# A minibinder against the aromatic surface of a DUF3892 protein

The site on this DUF3892 domain-containing protein from Bacillota posed a problem of mixed chemistry. Tryptophan, tyrosine and aliphatic side chains formed a hydrophobic patch, with acidic residues, an asparagine and a lysine close by. A binder had to cover the nonpolar surface while leaving those polar groups either a partner or access to water.

Target sequence: MKAIKIKMKRNCGDSRNVQDIDSIYIDAANTYWKKSEVYDYLQKFPKTITVNIAPYPYLIPAMSIQGEKYVRSAANGTSKDNLLMLPRE

Starting minibinder, 88 residues: NNKEIKEMTKKEKKKLFKEYAKEAAKEILKANPELDPNDPRIQAIVAEVSEKVVDKMLRIVEKYPDLPKSEVADAINFMLFPGIMRAV

Folding the sequences together gives this model.
Amino acid sequence: MKAIKIKMKRNCGDSRNVQDIDSIYIDAANTYWKKSEVYDYLQKFPKTITVNIAPYPYLIPAMSIQGEKYVRSAANGTSKDNLLMLPRE
Amino acid sequence: NNKEIKEMTKKEKKKLFKEYAKEAAKEILKANPELDPNDPRIQAIVAEVSEKVVDKMLRIVEKYPDLPKSEVADAINFMLFPGIMRAV
């Protein structure tokens, strides 16, 4: 399955922080899923979702210092993360 | 079965997608051992969510008739997991 676009949190449309992602569109499911739901899925089924931008890194579950569930690419969780480079809705 | 999804009747698709949901539910319950597969409450949740996921997948394949069976199976597993977790 591939992550093909993202929806940012309210008022975060220009953010470069992966933790400001609200929802991720998964191609085979044909809809957006909350980042916490993708987190929970990947905890049980690791290495099953890739970011649809070369080099197609796996999504991995991550936790903020405040305890918020989110996801990032395996290669990078910074402002240059491939997940942040997906089209935004 | 060598039939493509687009070559199947609605009845055949529904049967196939129920089989995929059944296999996905087994894997999900195996991955979540705190959920007792013999608990009537868990069984009812799985049955209700599986029906909704199968109905959704039937609508998706109407729009995307060329989806391969493997992608349909993956989508059912992905949709079923958070559906069950929300309900428990």
């Amino acid at each position: 399955m591939k992550a093909i676009k993202i929806k940012m949190k309210r008022n975060c449309g220009d953010s470069r922080n992966v933790q400001d992602i609200d929802s991720i569109y998964i191609d085979a499911a044909n809809t957006y899923w909350k980042k916490s739901e993708v987190y929970d899925y990947l905890q049980k089924f690791p290495k099953t979702i890739t970011v649809n931008i070369a080099p197609y890194p796996y999504l991995i579950p991550a936790m903020s210092i405040q305890g918020e569930k989110y996801v990032r690419s395996a290669a990078n969780g910074t402002s240059k993360d491939n997940l942040l480079m997906l089209p935004r809705e | 079965n060598n039939k493509e999804i687009k070559e199947m009747t609605k009845k055949e698709k529904k049967k196939l997608f129920k089989e995929y949901a059944k296999e996905a539910a087994k894997e999900i319950l195996k991955a979540n051992p705190e959920l007792d597969p013999n608990d009537p409450r868990i069984q009812a949740i799985v049955a209700e969510v599986s029906e909704k996921v199968v109905d959704k997948m039937l609508r998706i394949v109407e729009k995307y008739p060329d989806l391969p069976k493997s992608e349909v199976a993956d989508a059912i597993n992905f949709m079923l997991f958070p559906g069950i977790m929300r309900a428990v």

All structures and outcomes were computed rather than measured, with each mutant judged by a model's assessment of its interface. Each was built from and compared with the best design at that point, called the parent.

## The phenylalanines of helix 3

The first mutation was F81V, in binder helix 3. Phe81 lay against target Asp40, Tyr41, Lys44 and Phe45, at the end of a helix and the loop beyond it. Computed binding went down. The model could not place the mutant reliably, so its contacts were unknown. A short, branched valine probably could not span the surface that the ring had covered.

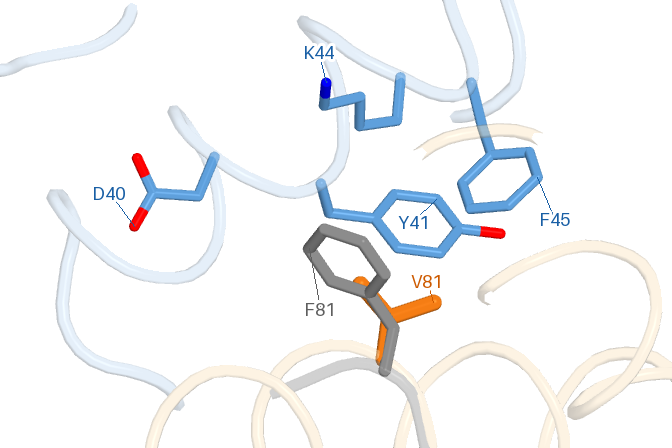
F81V laid onto the parent's pose, with the old side chain in gray, the new one in orange, and target Asp40, Tyr41, Lys44 and Phe45 in blue. Dashes in these pictures mark polar contacts in a single prediction; the text counts only contacts that most of the models share.

F78K lay about one turn earlier on the same helix, where Phe78 sat in a pocket of target Met1, Ile26, Ala29, Trp33, Tyr41 and Ile49. Predicted affinity fell, and no dependable binding geometry emerged. Lysine would have brought a charge among largely nonpolar side chains, with little to repay its loss of water.

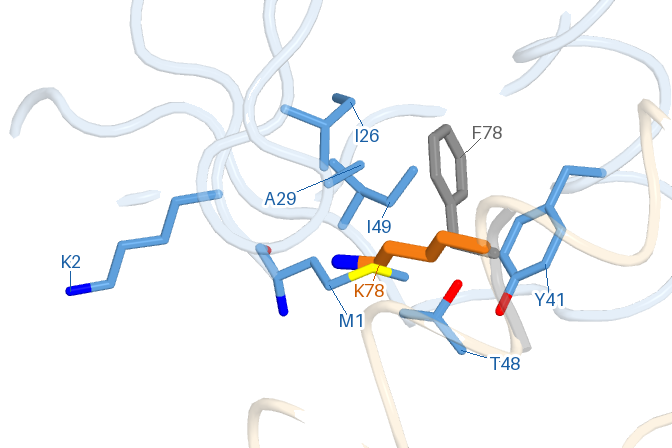
F78K overlaid on the parent's pose, near target Met1, Ile26, Tyr41 and Ile49.

F78W offered the same pocket a larger aromatic side chain in place of Phe78. The modelled interface deteriorated, and the binder's placement became uncertain. Aromatic character alone seemed insufficient, perhaps because the indole was too wide for the space between target Trp33 and Tyr41.

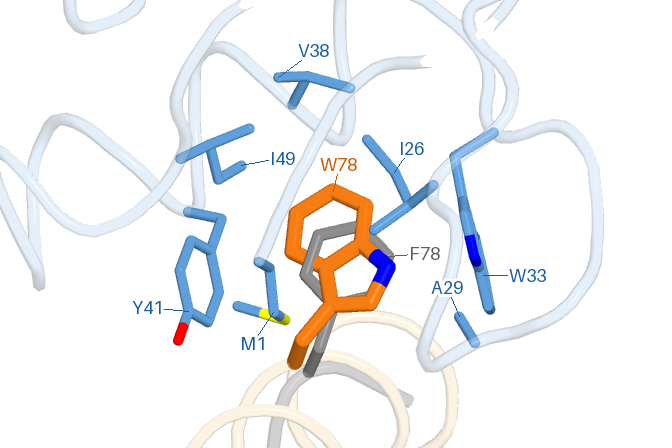
F78W among target Ile26, Trp33, Val38, Tyr41 and Ile49.

F78E replaced the ring beside target Ile26 and Ile49 with a carboxylate. The mutation was expected to hurt, and it gave no trustworthy complex. Since both signs of charge had now fared poorly, the likelier cause was lost nonpolar packing rather than a particular repulsion.

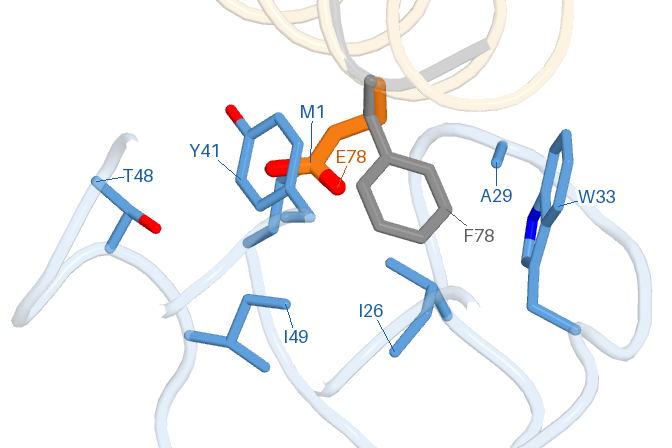
F78E superimposed on the parent's pose, with target Ile26, Trp33, Tyr41 and Ile49.

With F78R, arginine took the place of the ring that had touched target Trp33 and Tyr41. Computed binding dropped, leaving the pose unresolved. A guanidinium group can stack on aromatic rings, but any such attraction apparently did not make up for the missing phenylalanine.

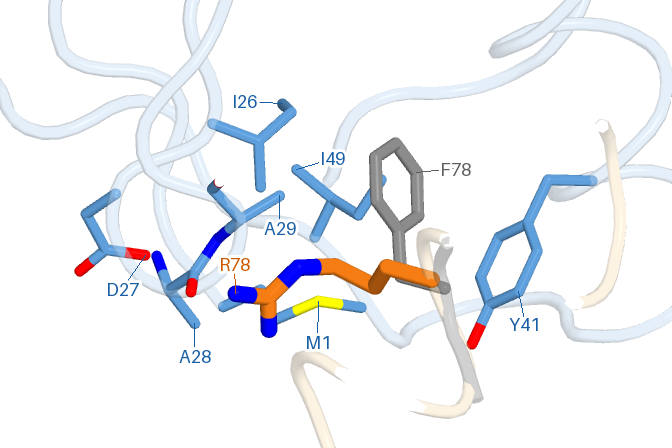
F78R set on the parent's pose, beside target Met1, Ile26, Asp27 and Tyr41.

F78M exchanged Phe78 for a flexible, nonpolar side chain in the pocket lined by target Met1, Ile26 and Ile49. Predicted affinity fell, and the new contacts could not be assigned with confidence. This suggested that the pocket needed a flat, rigid shape as well as hydrophobicity.

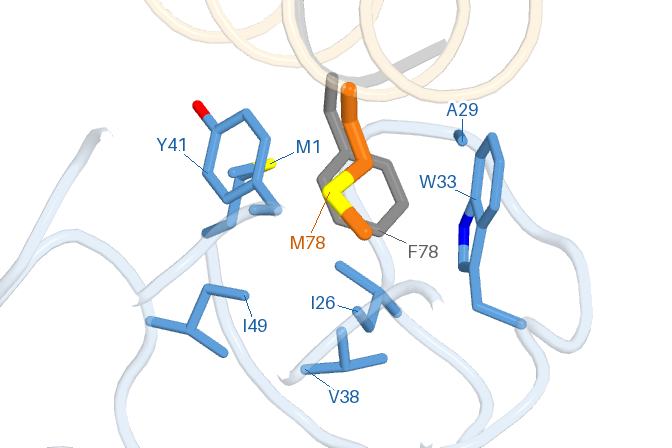
F78M surrounded by target Met1, Ile26, Trp33, Tyr41 and Ile49.

## Helix 2 and the target strand

K56R altered binder helix 2, where Lys56 only grazed target Ala29 and Thr31. Computed binding went up, and this mutant became the parent. Arg56 rested more fully against target Thr31. The charge was unchanged, so the gain probably came from arginine's longer reach and broad, planar end.

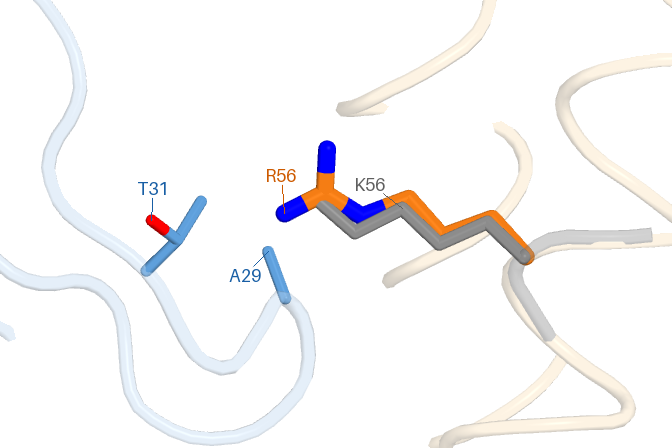
K56R beside target Ala29 and Thr31.

One turn along, I60M changed a residue that leaned on target Asn30. The modelled interface deteriorated sharply, with no reliable docking arrangement. Isoleucine's compact branch may have supported this contact, or the binder's own helix packing, in a way that a flexible methionine could not. The known contacts did not explain the size of the loss.

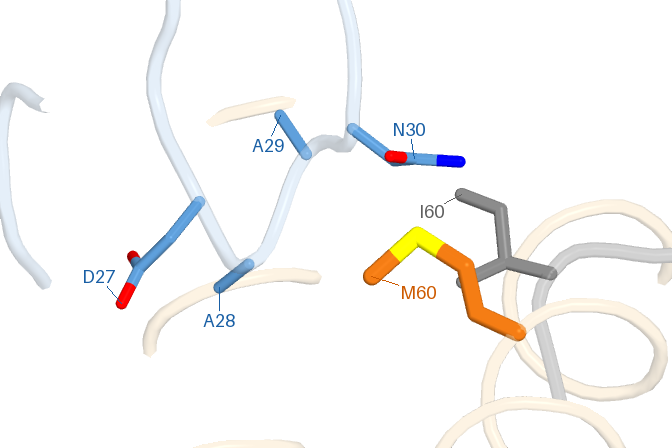
I60M near target Asp27, Ala28, Ala29 and Asn30.

## The central face of helix 3

F81Q put an amide where binder Phe81 met target Asp40, Tyr41, Lys44 and Phe45. Predicted affinity fell steeply, and the model settled on no convincing pose. Glutamine had more reach than valine, but presumably could not supply a broad nonpolar face for the target's rings and the hydrocarbon stem of its lysine.

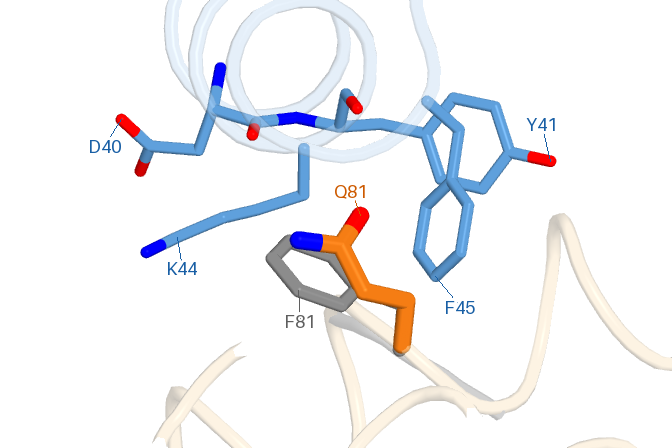
F81Q laid onto the parent's pose, facing target Asp40, Tyr41, Lys44 and Phe45.

M79V shortened a binder side chain that touched target Ala29 and Trp33 in the parent. Computed binding went down. Val79 still reached both residues, but binder Pro82 lost its contact with target Glu37. A branch so close to the backbone may have shifted how the helix sat, with the cost appearing a turn away.

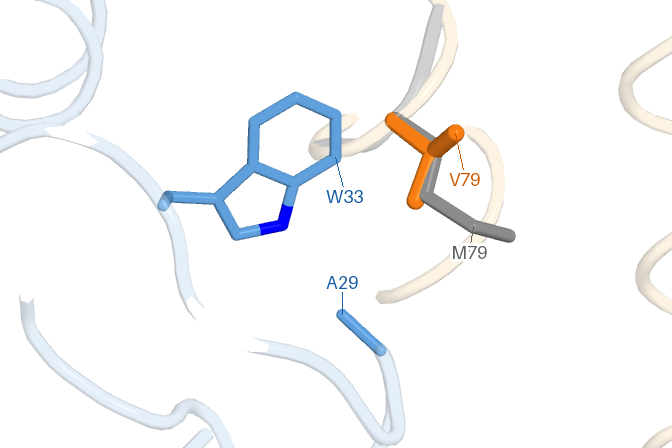
M79V against target Ala29 and Trp33.

F81Y added a hydroxyl to the binder ring lying against target Asp40, Tyr41, Lys44 and Phe45. This was expected to hurt. Tyr81 kept all the same neighbours, so the contacts did not account for the decline. Possibly the hydroxyl was partly shielded from water without gaining a hydrogen bond.

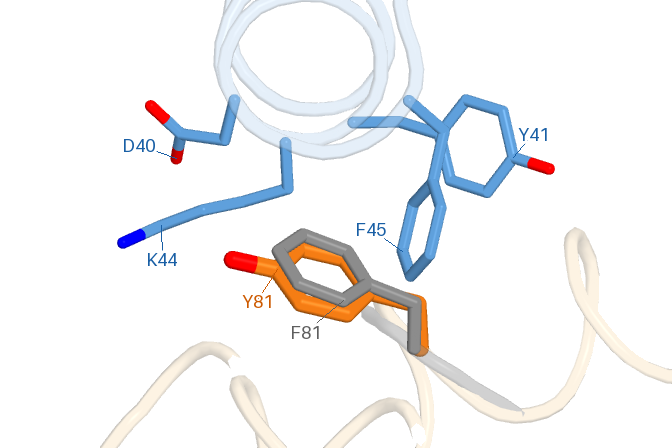
F81Y alongside target Asp40, Tyr41, Lys44 and Phe45.

F78I introduced a branched aliphatic residue where binder Phe78 had contacted target Ile26, Trp33 and the rest of the pocket. Computed binding went far down, and the complex was too uncertain to interpret. Isoleucine probably reached less deeply while adding bulk near the helix backbone.

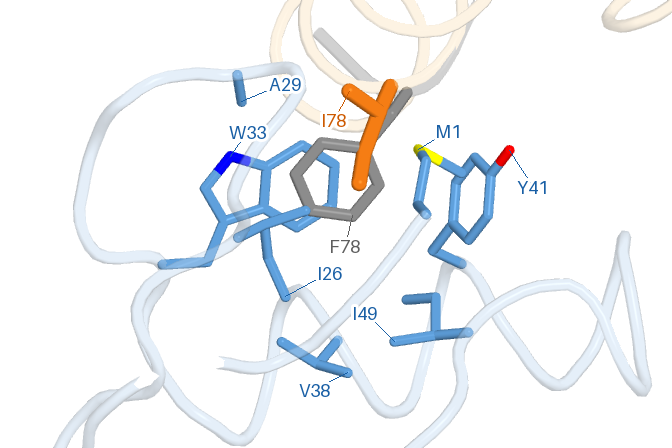
F78I with target Ile26, Ala29, Trp33, Tyr41 and Ile49.

F78L replaced the same ring, between target Trp33 and Tyr41, with a side chain that branches at the same carbon as phenylalanine. Predicted affinity fell by a wide margin, again without a credible pose. Leucine suits helices well, so the loss pointed to pocket fit more than to helix stability.

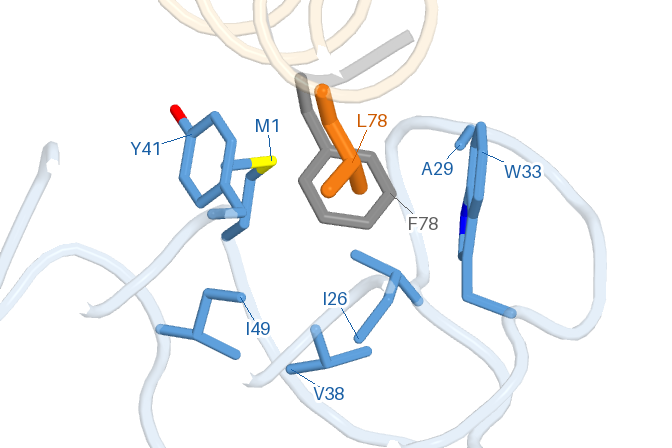
F78L among target Met1, Ile26, Trp33, Val38 and Tyr41.

F78N placed a small, neutral amide where Phe78 had reached target Ile26 and Ile49. The modelled interface deteriorated greatly, and the binder had no well-defined position. Asparagine likely left the pocket underfilled and its own polar groups unsatisfied. The position 78 mutants made before K56R had a different parent, so their smaller losses did not show that charge was better tolerated.

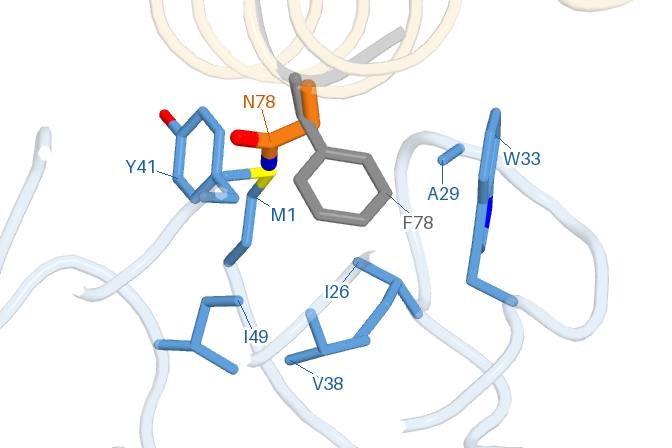
F78N overlaid on the parent's pose, near target Ile26, Trp33, Tyr41 and Ile49.

## The flanking positions of helix 3

D74A removed a carboxylate from the binder at its contact with target Met1. Predicted affinity rose strongly, and the mutation was carried forward with K56R. Ala74 still touched Met1, so no new partner explained the gain. Alanine plausibly avoided the cost of dehydrating an acid beside a nonpolar side chain, and it also favors a helix more than aspartate does.

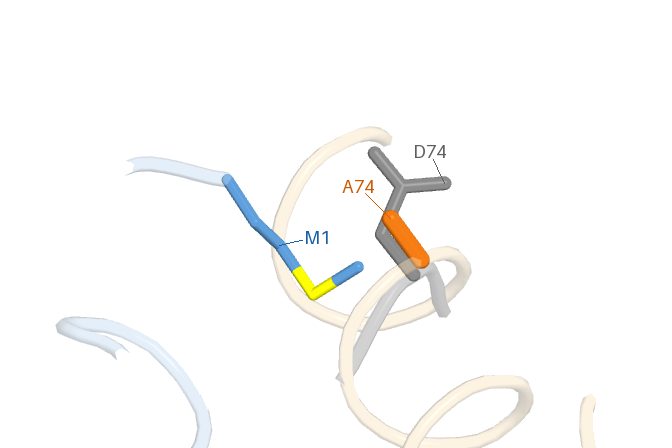
D74A next to target Met1.

P82I changed a proline within binder helix 3 that rested on target Trp33 and Glu37. The modelled interface improved greatly, making this mutant the new parent. Ile82 kept both partners. Elsewhere, binder Arg56 gained contact with target Trp33 and gave up a hydrogen bond that it had made in the parent to the backbone of target Ala29. Binder Glu71 also formed a hydrogen bond to the backbone of target Met1.

Proline lacks the backbone NH needed for regular helical hydrogen bonding. Isoleucine restored that group and offered a larger nonpolar surface to the target's tryptophan. The changes at other positions suggested that the binder had also settled a little differently on the target.

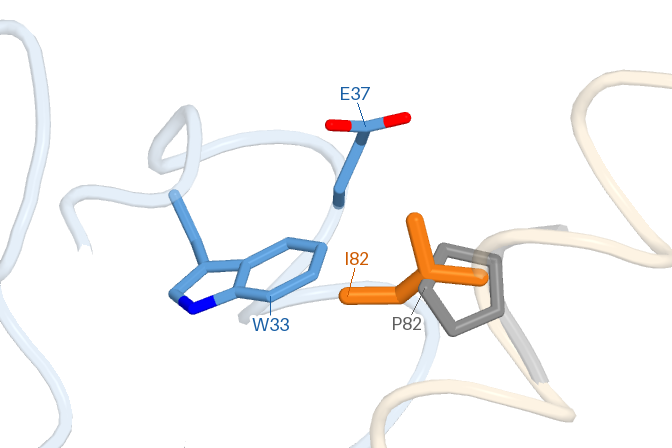
P82I against target Trp33 and Glu37.

## The rim of the interface

Y64Q fell in the binder loop between helices 2 and 3, where Tyr64 made a hydrogen bond to target Asn30. Computed binding was essentially unchanged, and the parent was retained. Gln64 kept that bond and added one to the backbone of target Asp27. Hydrogen bonds at an exposed edge compete with water, which may be why the addition brought no clear benefit.

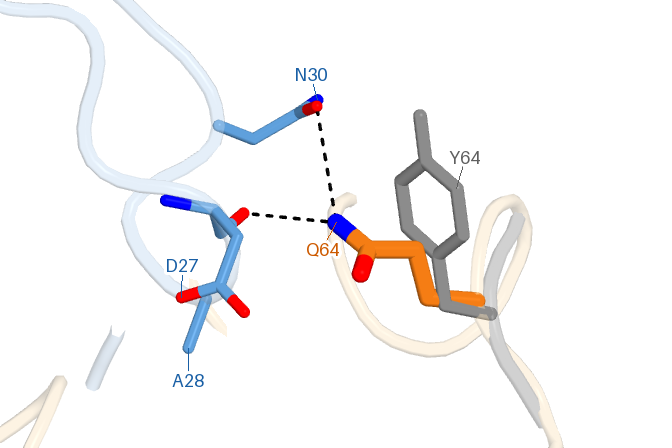
Y64Q near target Asp27, Ala28 and Asn30.

I28F enlarged a residue in binder helix 1 that lay against target Phe45. Predicted affinity held about level, and the mutation was not carried forward. Phe28 made no persistent contact with the target. The original contact therefore seemed to contribute little, perhaps because binder Phe81 also covered Phe45.

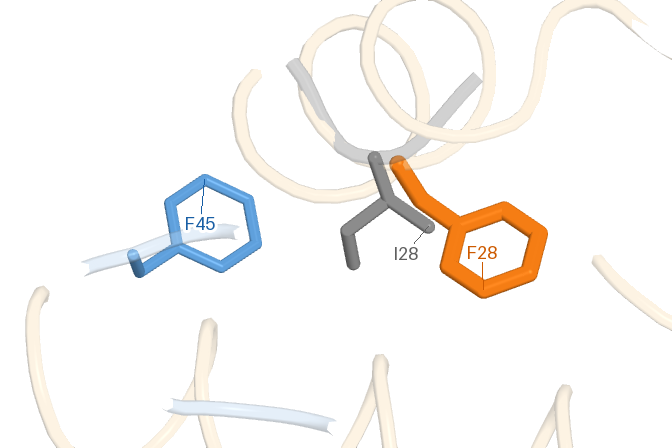
I28F with target Phe45.

## The whole interface

The best design carried K56R, D74A and P82I. Its computed binding was far above that of the starting design, and its interface was predicted with confidence.

Final sequence: NNKEIKEMTKKEKKKLFKEYAKEAAKEILKANPELDPNDPRIQAIVAEVSEKVVDRMLRIVEKYPDLPKSEVAAAINFMLFIGIMRAV

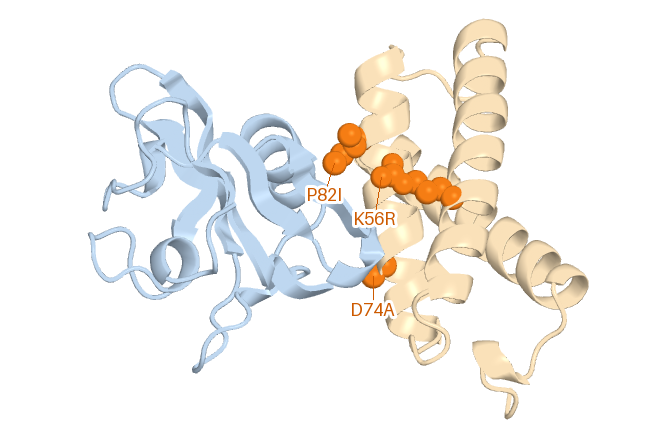
The final complex, with the target in pale blue, the binder in pale orange, and the side chains introduced by K56R, D74A and P82I as orange spheres.

The predictions favored a binder that laid helix 3 across the target's aromatic patch, anchored by Phe78 and Phe81. Binder Phe78 occupied the pocket of target Met1, Ile26, Ala29, Trp33, Tyr41 and Ile49, where charged, polar, aliphatic and larger aromatic replacements all lowered computed binding. Binder Phe81 covered target Asp40, Tyr41, Lys44 and Phe45, and even tyrosine fell short there.

Around those rings, the model preferred nonpolar binder residues compatible with a regular helix: a small Ala74 beside target Met1, an unbranched Met79 against target Ala29 and Trp33, and a bulky Ile82 on target Trp33 and Glu37. On helix 2 it favored the long Arg56 and the branched Ile60. Binder Asn77 made a hydrogen bond to target Tyr41, and binder Arg86 a salt bridge to target Glu37, although no mutant tested either. Binder positions 28 and 64 each tolerated the substitution tried.

For this target, the predictions argued against replacing either of the binder's anchoring phenylalanines, shortening position 79 to valine, placing methionine at 60, or leaving aspartate at 74 or proline at 82. They favored a closely fitted hydrophobic helix face, with polar and charged groups kept to its edges.